Student: The target is the C2 DOCK-type domain of mouse Dedicator of cytokinesis protein 1.

Target sequence: RNDIYVTLVQGDFDKGSKTTAKNVEVTVSVYDEDGKRLEHVIFPGAGDEAISEYKSVIYYQVKQPRWFETLKVAIPIEDVNRSHLRFTFRHRSSQDSKDKSEKIFALAFVKLMRYDGTTLRDGEHDLIVYKAEAKKLEDAATYLSLPSTKGELEEKGHSATGKGMQSLGSCTISKDSFQISTLVC

Starting nanobody: QLQLVESGGGLVQPGGSLRLSCEASGFTFKNGPAGWYRQAPGKQRELVAYITAFGFTHYADSVKGRFTISRDNAKNTVYLQMNSLRPEDTAIYYCAKAESQRGFSTIIYWGKGTPVTVSS

All structures and effects discussed here are computed, not measured in an experiment.

With each chain numbered sequentially, what does S105G+I107A do in the binder's CDR3?

Tutor: Ser105 hydrogen-bonds to the target's Glu25 and rests against its Ile58 and Ser97, while Ile107 has no lasting partner. The predicted effect is neutral, so the start remains the baseline. Gly105 only grazes target Lys55, but binder Asn31 and Arg102 now reach target Asp48, the latter through a salt bridge, which may compensate.

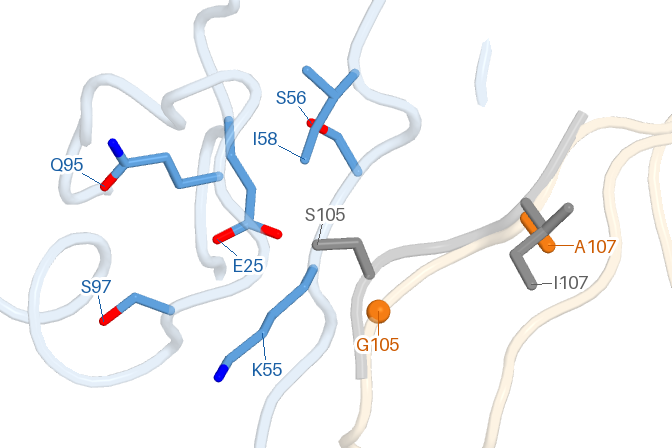
S105G+I107A, with old side chains gray, new ones orange, and target residues including Glu25, Lys55, Ile58 and Ser97 blue. Throughout, dashed lines are the polar contacts of just the one model drawn; the text counts only contacts that most of the models share.

Student: What about T52N, in CDR2?

Tutor: Thr52 sits against target Thr70. The prediction is essentially unchanged, and the swap is not kept. Asn52 hydrogen-bonds to Thr70, but contacts elsewhere fade, including binder Phe56 with target Tyr5, so the changes may cancel.

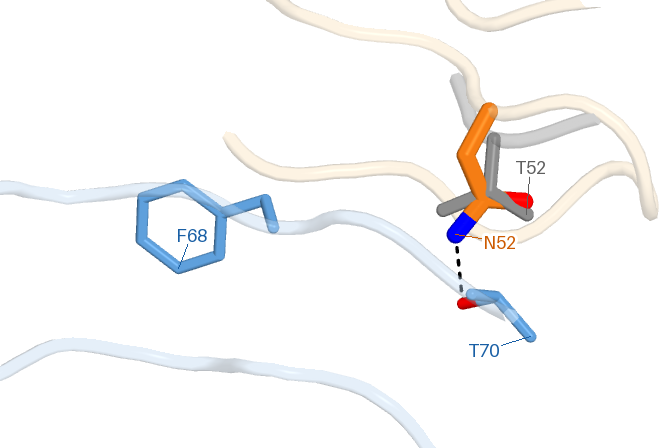
T52N beside target Phe68 and Thr70.

Student: How does P33D+F104G fare?

Tutor: Pro33 in CDR1 has no regular contact, and Phe104 in CDR3 leans on target Ser97 and Lys98. The pair gives a predicted gain and becomes the baseline. Asp33 brushes target Glu69 and Thr70, while Gly104 makes a backbone-to-backbone hydrogen bond with target Lys55. Binder Ser105 loses its bond to target Glu25. Glycine's flexibility may help the two backbones meet, but neither swap can be credited alone.

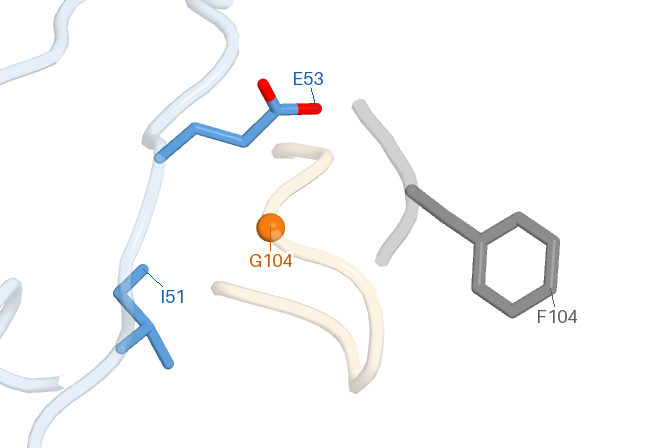
F104G with target Ile51 and Glu53, the old binder overlaid on the new pose.

Student: And N31P, in CDR1?

Tutor: Asn31 skims the target loop at Gly45, Ala46 and Asp48. There is no predicted gain or loss, and the baseline stands. Pro31 just reaches Ala46, suggesting that little depends on this side chain.

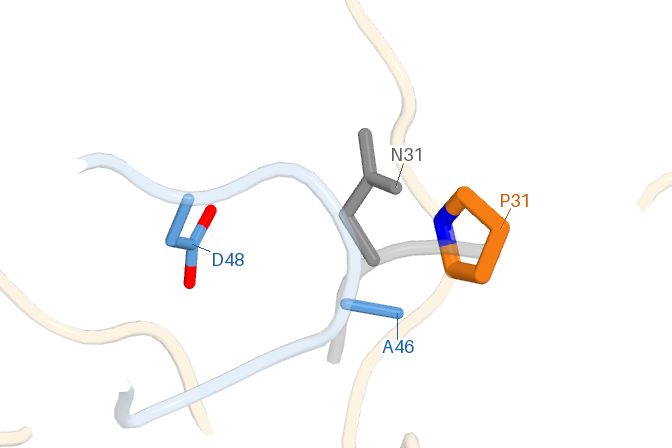
N31P near target Ala46 and Asp48.

Student: What does N31R do at that position?

Tutor: It replaces the same lightly engaged asparagine, and the predicted effect is again neutral, so Asn31 stays. Arg31 lies against target Ala46, binder Lys30 meets target Asp48, and binder His58 hydrogen-bonds to target Arg66. Added contacts do not necessarily improve a design.

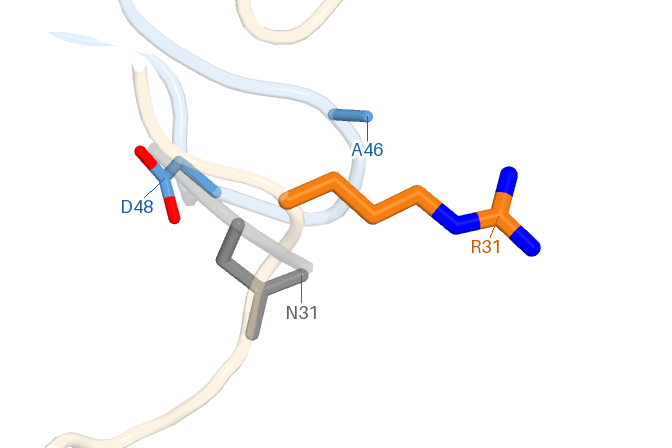
N31R with target Ala46 and Asp48.

Student: What happens with T52L?

Tutor: This changes the threonine resting on target Thr70. The result is a large predicted loss, and the swap is dropped. No reliable binding arrangement emerges, so there are no new contacts to read. Since the similarly sized asparagine is tolerated, leucine's shape or lack of polarity may be the difficulty.

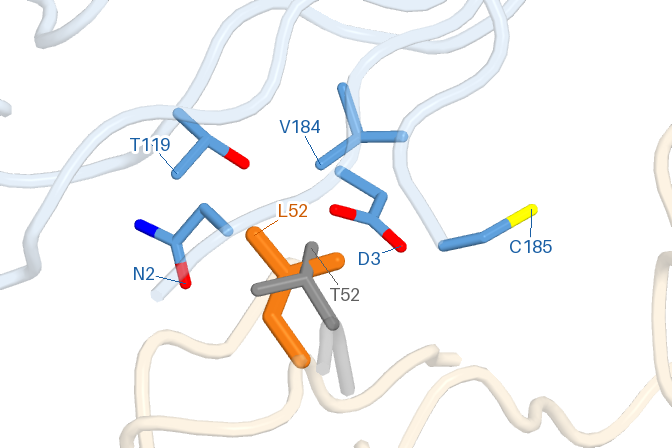
T52L with target Asn2, Asp3, Thr119, Val184 and Cys185, the old binder superimposed on the new pose.

Student: How about I108W, in CDR3?

Tutor: Ile108 makes hydrophobic contact with target Val57 and Tyr59. The predicted effect is negative, so isoleucine stays. Trp108 keeps Val57 and hydrogen-bonds to the backbone of target Lys55, but the binder shifts. CDR1 picks up target Pro44 and Asp48, while binder Tyr37, Tyr50 and Thr52 lose target Tyr59, Phe68 and Thr70, respectively. The larger ring probably fits only by displacing other parts of the interface.

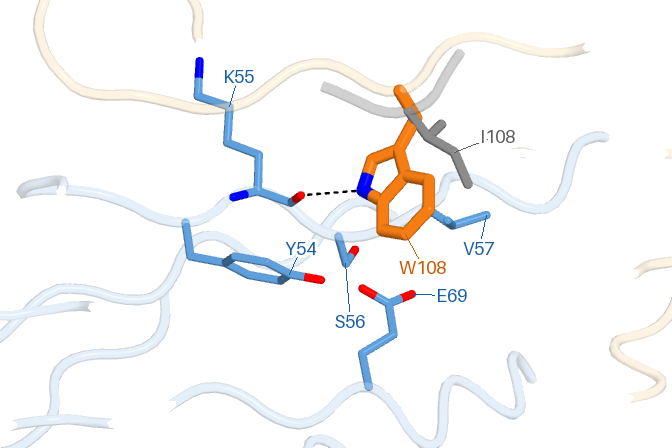
I108W among target Tyr54, Lys55, Ser56, Val57 and Glu69, the old binder overlaid on the new pose.

Student: What does F54V do in CDR2?

Tutor: Phe54 nestles between the target's loop residues Pro44, Gly45 and Ala46 and its strand residues Tyr5, Thr70, Leu71 and Lys72. A large predicted loss follows, leaving the baseline as it is. The binder can no longer be placed with confidence. Valine is also hydrophobic, but is probably too short to fill the space the ring occupies.

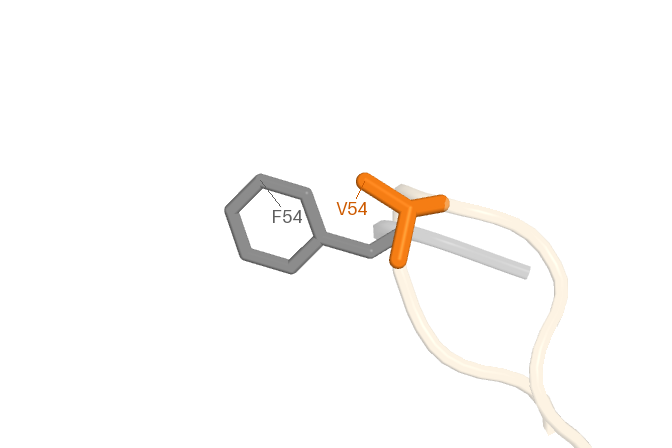
F54V, the old binder superimposed on the new pose, with no target residue near enough to draw.

Student: And I107D on its own?

Tutor: Ile107 has no persistent contact with the target. The predicted effect is strongly negative, and the swap is set aside. Asp107 grazes target Val57, binder Asn31 hydrogen-bonds to target Asp48, and binder Arg102 forms a salt bridge with target Glu49. These contacts do not explain the loss.

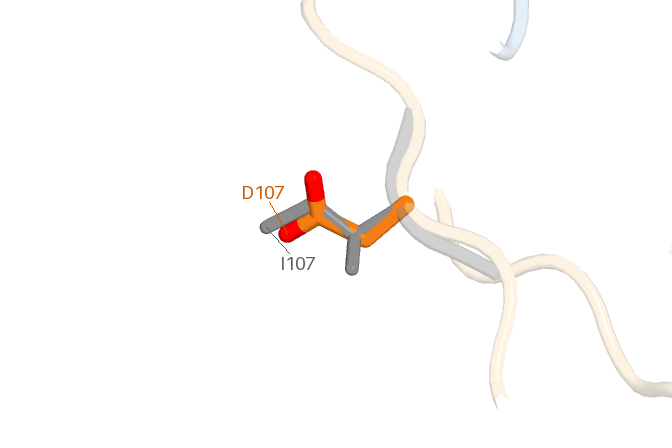
I107D, with no target residue within drawing range.

Student: What comes of T52S?

Tutor: The starting point is again Thr52 against target Thr70. This design shows a predicted gain, so Ser52 joins the baseline. Serine keeps the hydroxyl, lacks the methyl group and touches Thr70 only lightly. Taken with asparagine and leucine, this suggests a tight spot that suits a small polar residue.

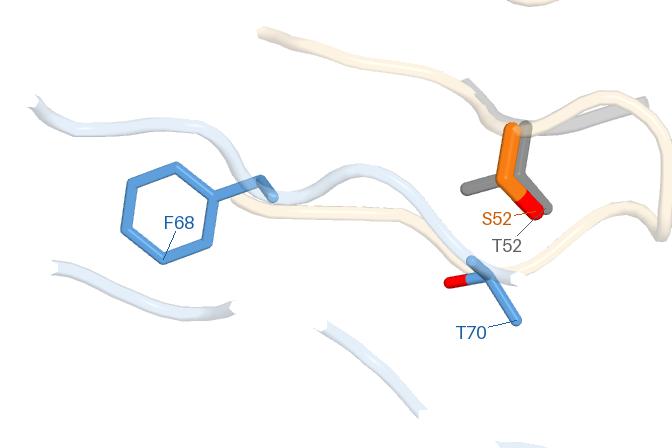
T52S next to target Phe68 and Thr70.

Student: How does S52L+G104I compare?

Tutor: Ser52 lightly touches target Thr70, and Gly104 pairs its backbone with that of target Lys55. The predicted loss is large, and neither swap is kept. The design has no dependable pose. Leucine at 52 already does that alone, so the part played by Ile104 is unknown.

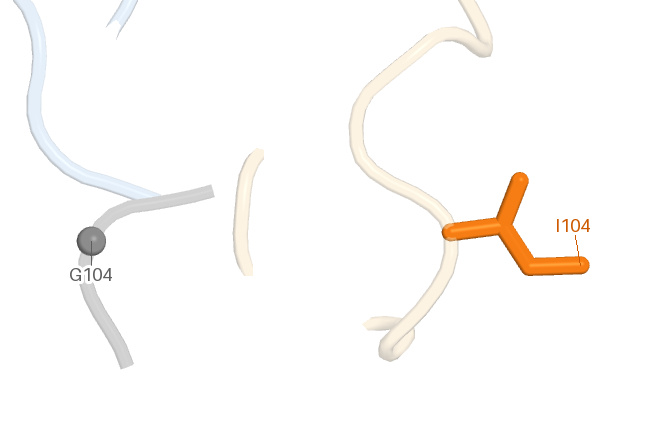
G104I, the old binder overlaid on the new pose, with no target residue close enough to show.

Student: What about I107E?

Tutor: Ile107 still has no regular partner. The predicted effect is slightly positive, and Glu107 enters the baseline. It makes no lasting target contact either, so the contacts leave the gain unexplained. Charge alone cannot be the reason, since aspartate has the same charge and gives a large predicted loss.

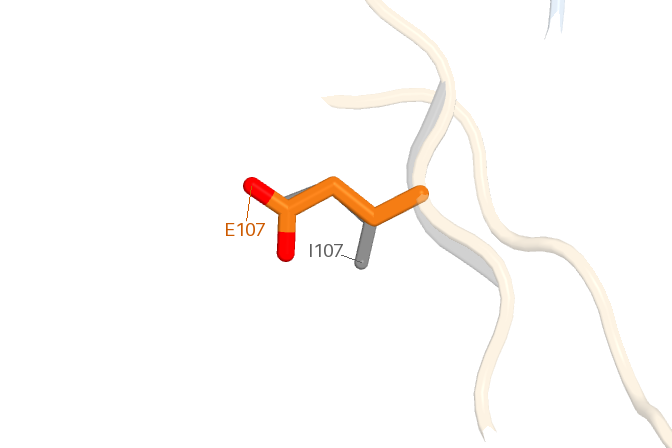
I107E, with no target residue near enough to appear.

Student: What happens with F54W?

Tutor: In this baseline, Phe54 touches target Tyr5, Phe43, Pro44, Gly45, Thr70, Leu71 and Lys72. The swap brings a predicted loss, so phenylalanine stays. Trp54 keeps those neighbors, adds target Ala46 and hydrogen-bonds to the backbone of Phe43 and Pro44. Binder Asn31 also engages Ala46. However, binder Asp33 comes close to the like-charged target Glu69, and binder Ile108 loses target Tyr59. Accommodating the bigger ring may cost more than its new bonds return.

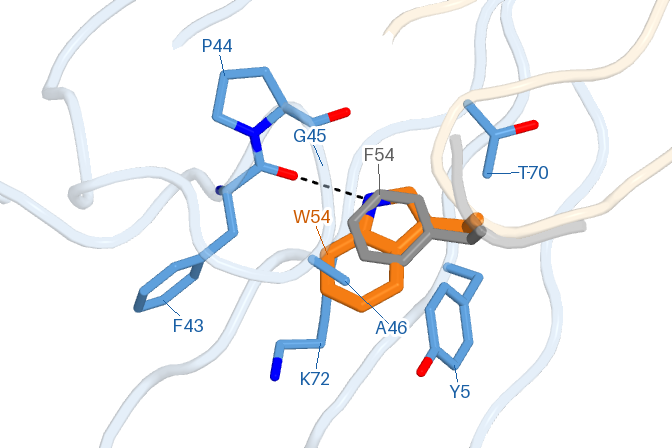
F54W surrounded by target Tyr5, Phe43, Pro44, Gly45, Ala46, Thr70 and Lys72.

Student: And H58F+T106I?

Tutor: His58 in CDR2 hydrogen-bonds to target Arg66 and lies against target Phe68. Thr106 in CDR3 hydrogen-bonds to the target's Tyr54 and Lys55 backbone, and touches its Val57. Together the swaps have a strongly negative predicted effect, and the baseline holds.

Phe58 contacts target Thr7 and Phe68 but loses the Arg66 bond. Ile106 rests on target Tyr54 and Val57 and keeps the backbone pairing with Lys55, but has no hydroxyl for threonine's other bonds. Elsewhere, new contacts form with target Phe68 and Thr70, while binder Phe54 loses target Pro44 and binder Ile108 loses target Tyr59. The missing hydrogen bonds are a plausible cause, though the two swaps cannot be separated.

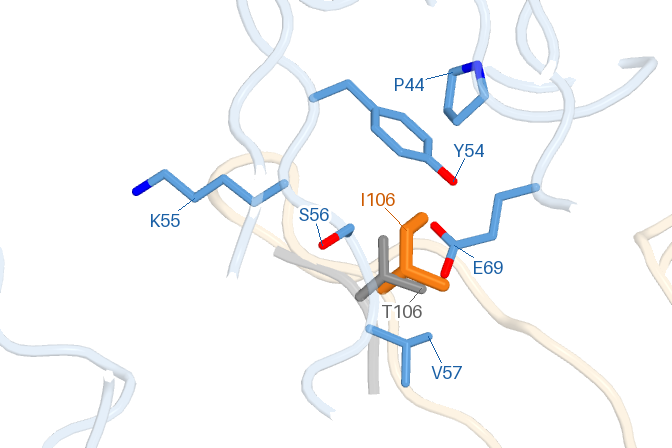
T106I with target Pro44, Tyr54, Lys55, Ser56, Val57 and Glu69.

Student: How does Y50L+H58M turn out?

Tutor: Tyr50 and His58, both in CDR2, sit against target Phe68, and His58 also bonds to target Arg66. This is a predicted loss, and the pair is not adopted. Leu50 and Met58 still reach Phe68, but the Arg66 bond is gone, and new contacts with target Asp48 and Thr70 do not make up the difference. Losing that bond, the aromatic rings or both may be responsible.

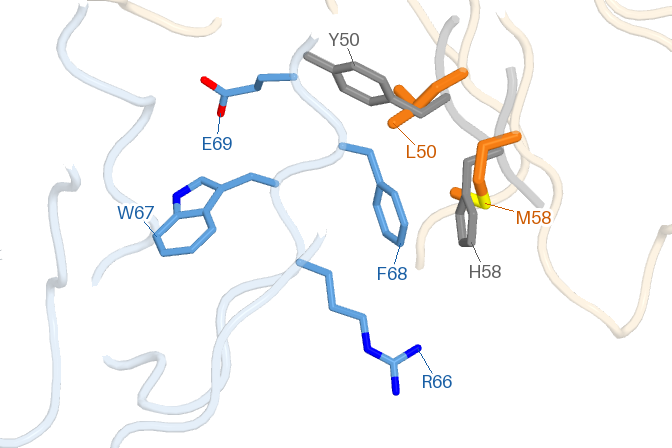
Y50L+H58M beside target Arg66, Trp67, Phe68 and Glu69.

Student: What does S100V do in CDR3?

Tutor: Ser100 rests on target Pro44. A slight predicted loss keeps serine in the baseline. Val100 touches the same proline, and binder Asn31 gains a hydrogen bond to target Asp48, so the contacts offer no clear cause.

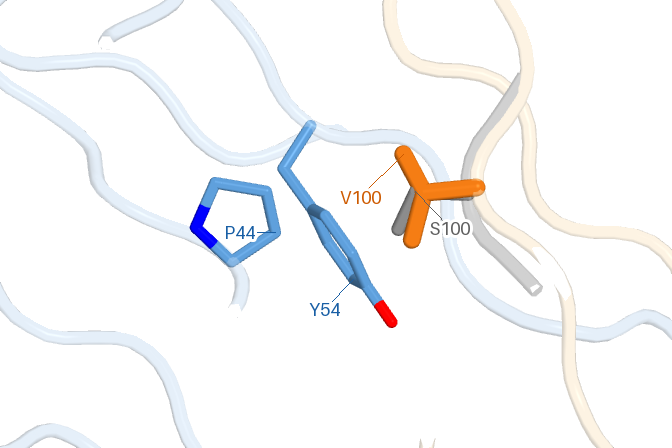
S100V near target Pro44 and Tyr54.

Student: What about F29S+S100L?

Tutor: Phe29 in CDR1 leans on target Gly47, and Ser100 on target Pro44. The predicted effect is about nil, and the baseline is unchanged. Ser29 has no stable contact, while Leu100 keeps Pro44. Binder Ser105, Thr106 and Glu107 all engage target Lys98, the glutamate through a salt bridge, which may offset what CDR1 gives up.

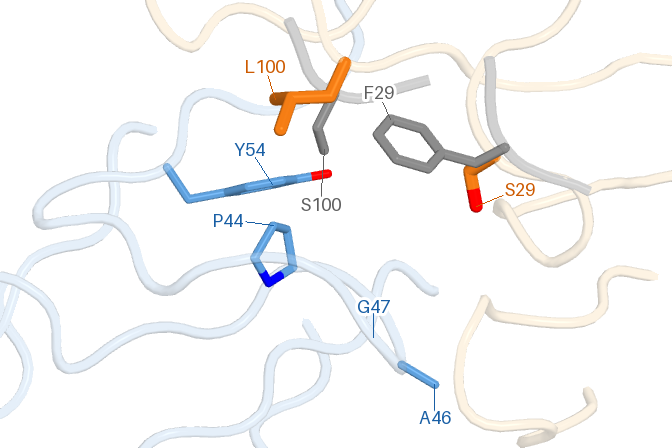
F29S+S100L with target Pro44, Ala46, Gly47 and Tyr54.

Student: Which design ranks highest overall?

Tutor: The one carrying P33D+T52S+F104G+I107E. It shows a large predicted gain over the start, and its interface is modelled with confidence.

Its sequence: QLQLVESGGGLVQPGGSLRLSCEASGFTFKNGDAGWYRQAPGKQRELVAYISAFGFTHYADSVKGRFTISRDNAKNTVYLQMNSLRPEDTAIYYCAKAESQRGGSTEIYWGKGTPVTVSS

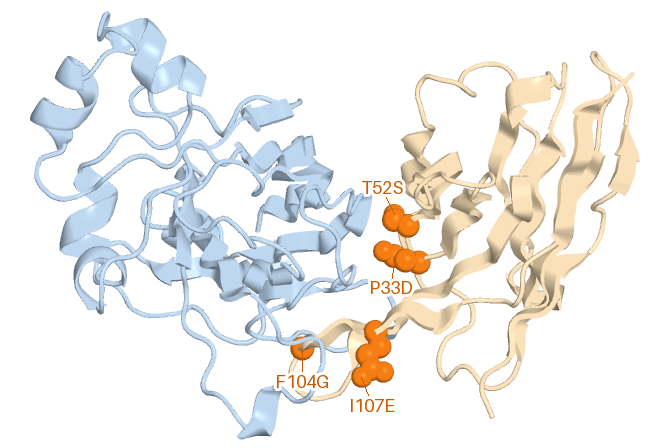
The whole final complex, with the target pale blue, the binder pale orange and side chains that differ from the start as orange spheres.

Student: So what does this target want from a binder?

Tutor: The predictions favor phenylalanine at binder position 54, between the target's Pro44 loop and the strand holding its Thr70 and Lys72. Valine appears too small there and tryptophan too large. Nearby, binder Phe56 covers target Tyr5, Thr70 and Leu183, and position 52 does best with a small, polar serine. Target Phe68 is met by binder Leu47, Tyr50 and His58, with the histidine also bonding to target Arg66.

In CDR3, the favored design pairs Gly104 and Thr106 with the backbone of target Lys55, and offers the threonine hydroxyl to target Tyr54. Binder Ile108 supplies a medium-sized hydrophobic group for target Val57 and Tyr59, and framework Tyr37 hydrogen-bonds to that tyrosine. The support for binder positions 33, 50, 58, 104 and 106 comes only from paired swaps, and that for 37, 47 and 56 only from modelled contacts.

Binder position 31 is tolerant. The predictions argue against leucine at 52, tryptophan at 108, aspartate at 107, and trading the hydrogen-bonding side chains at 58 and 106 together for purely hydrophobic ones.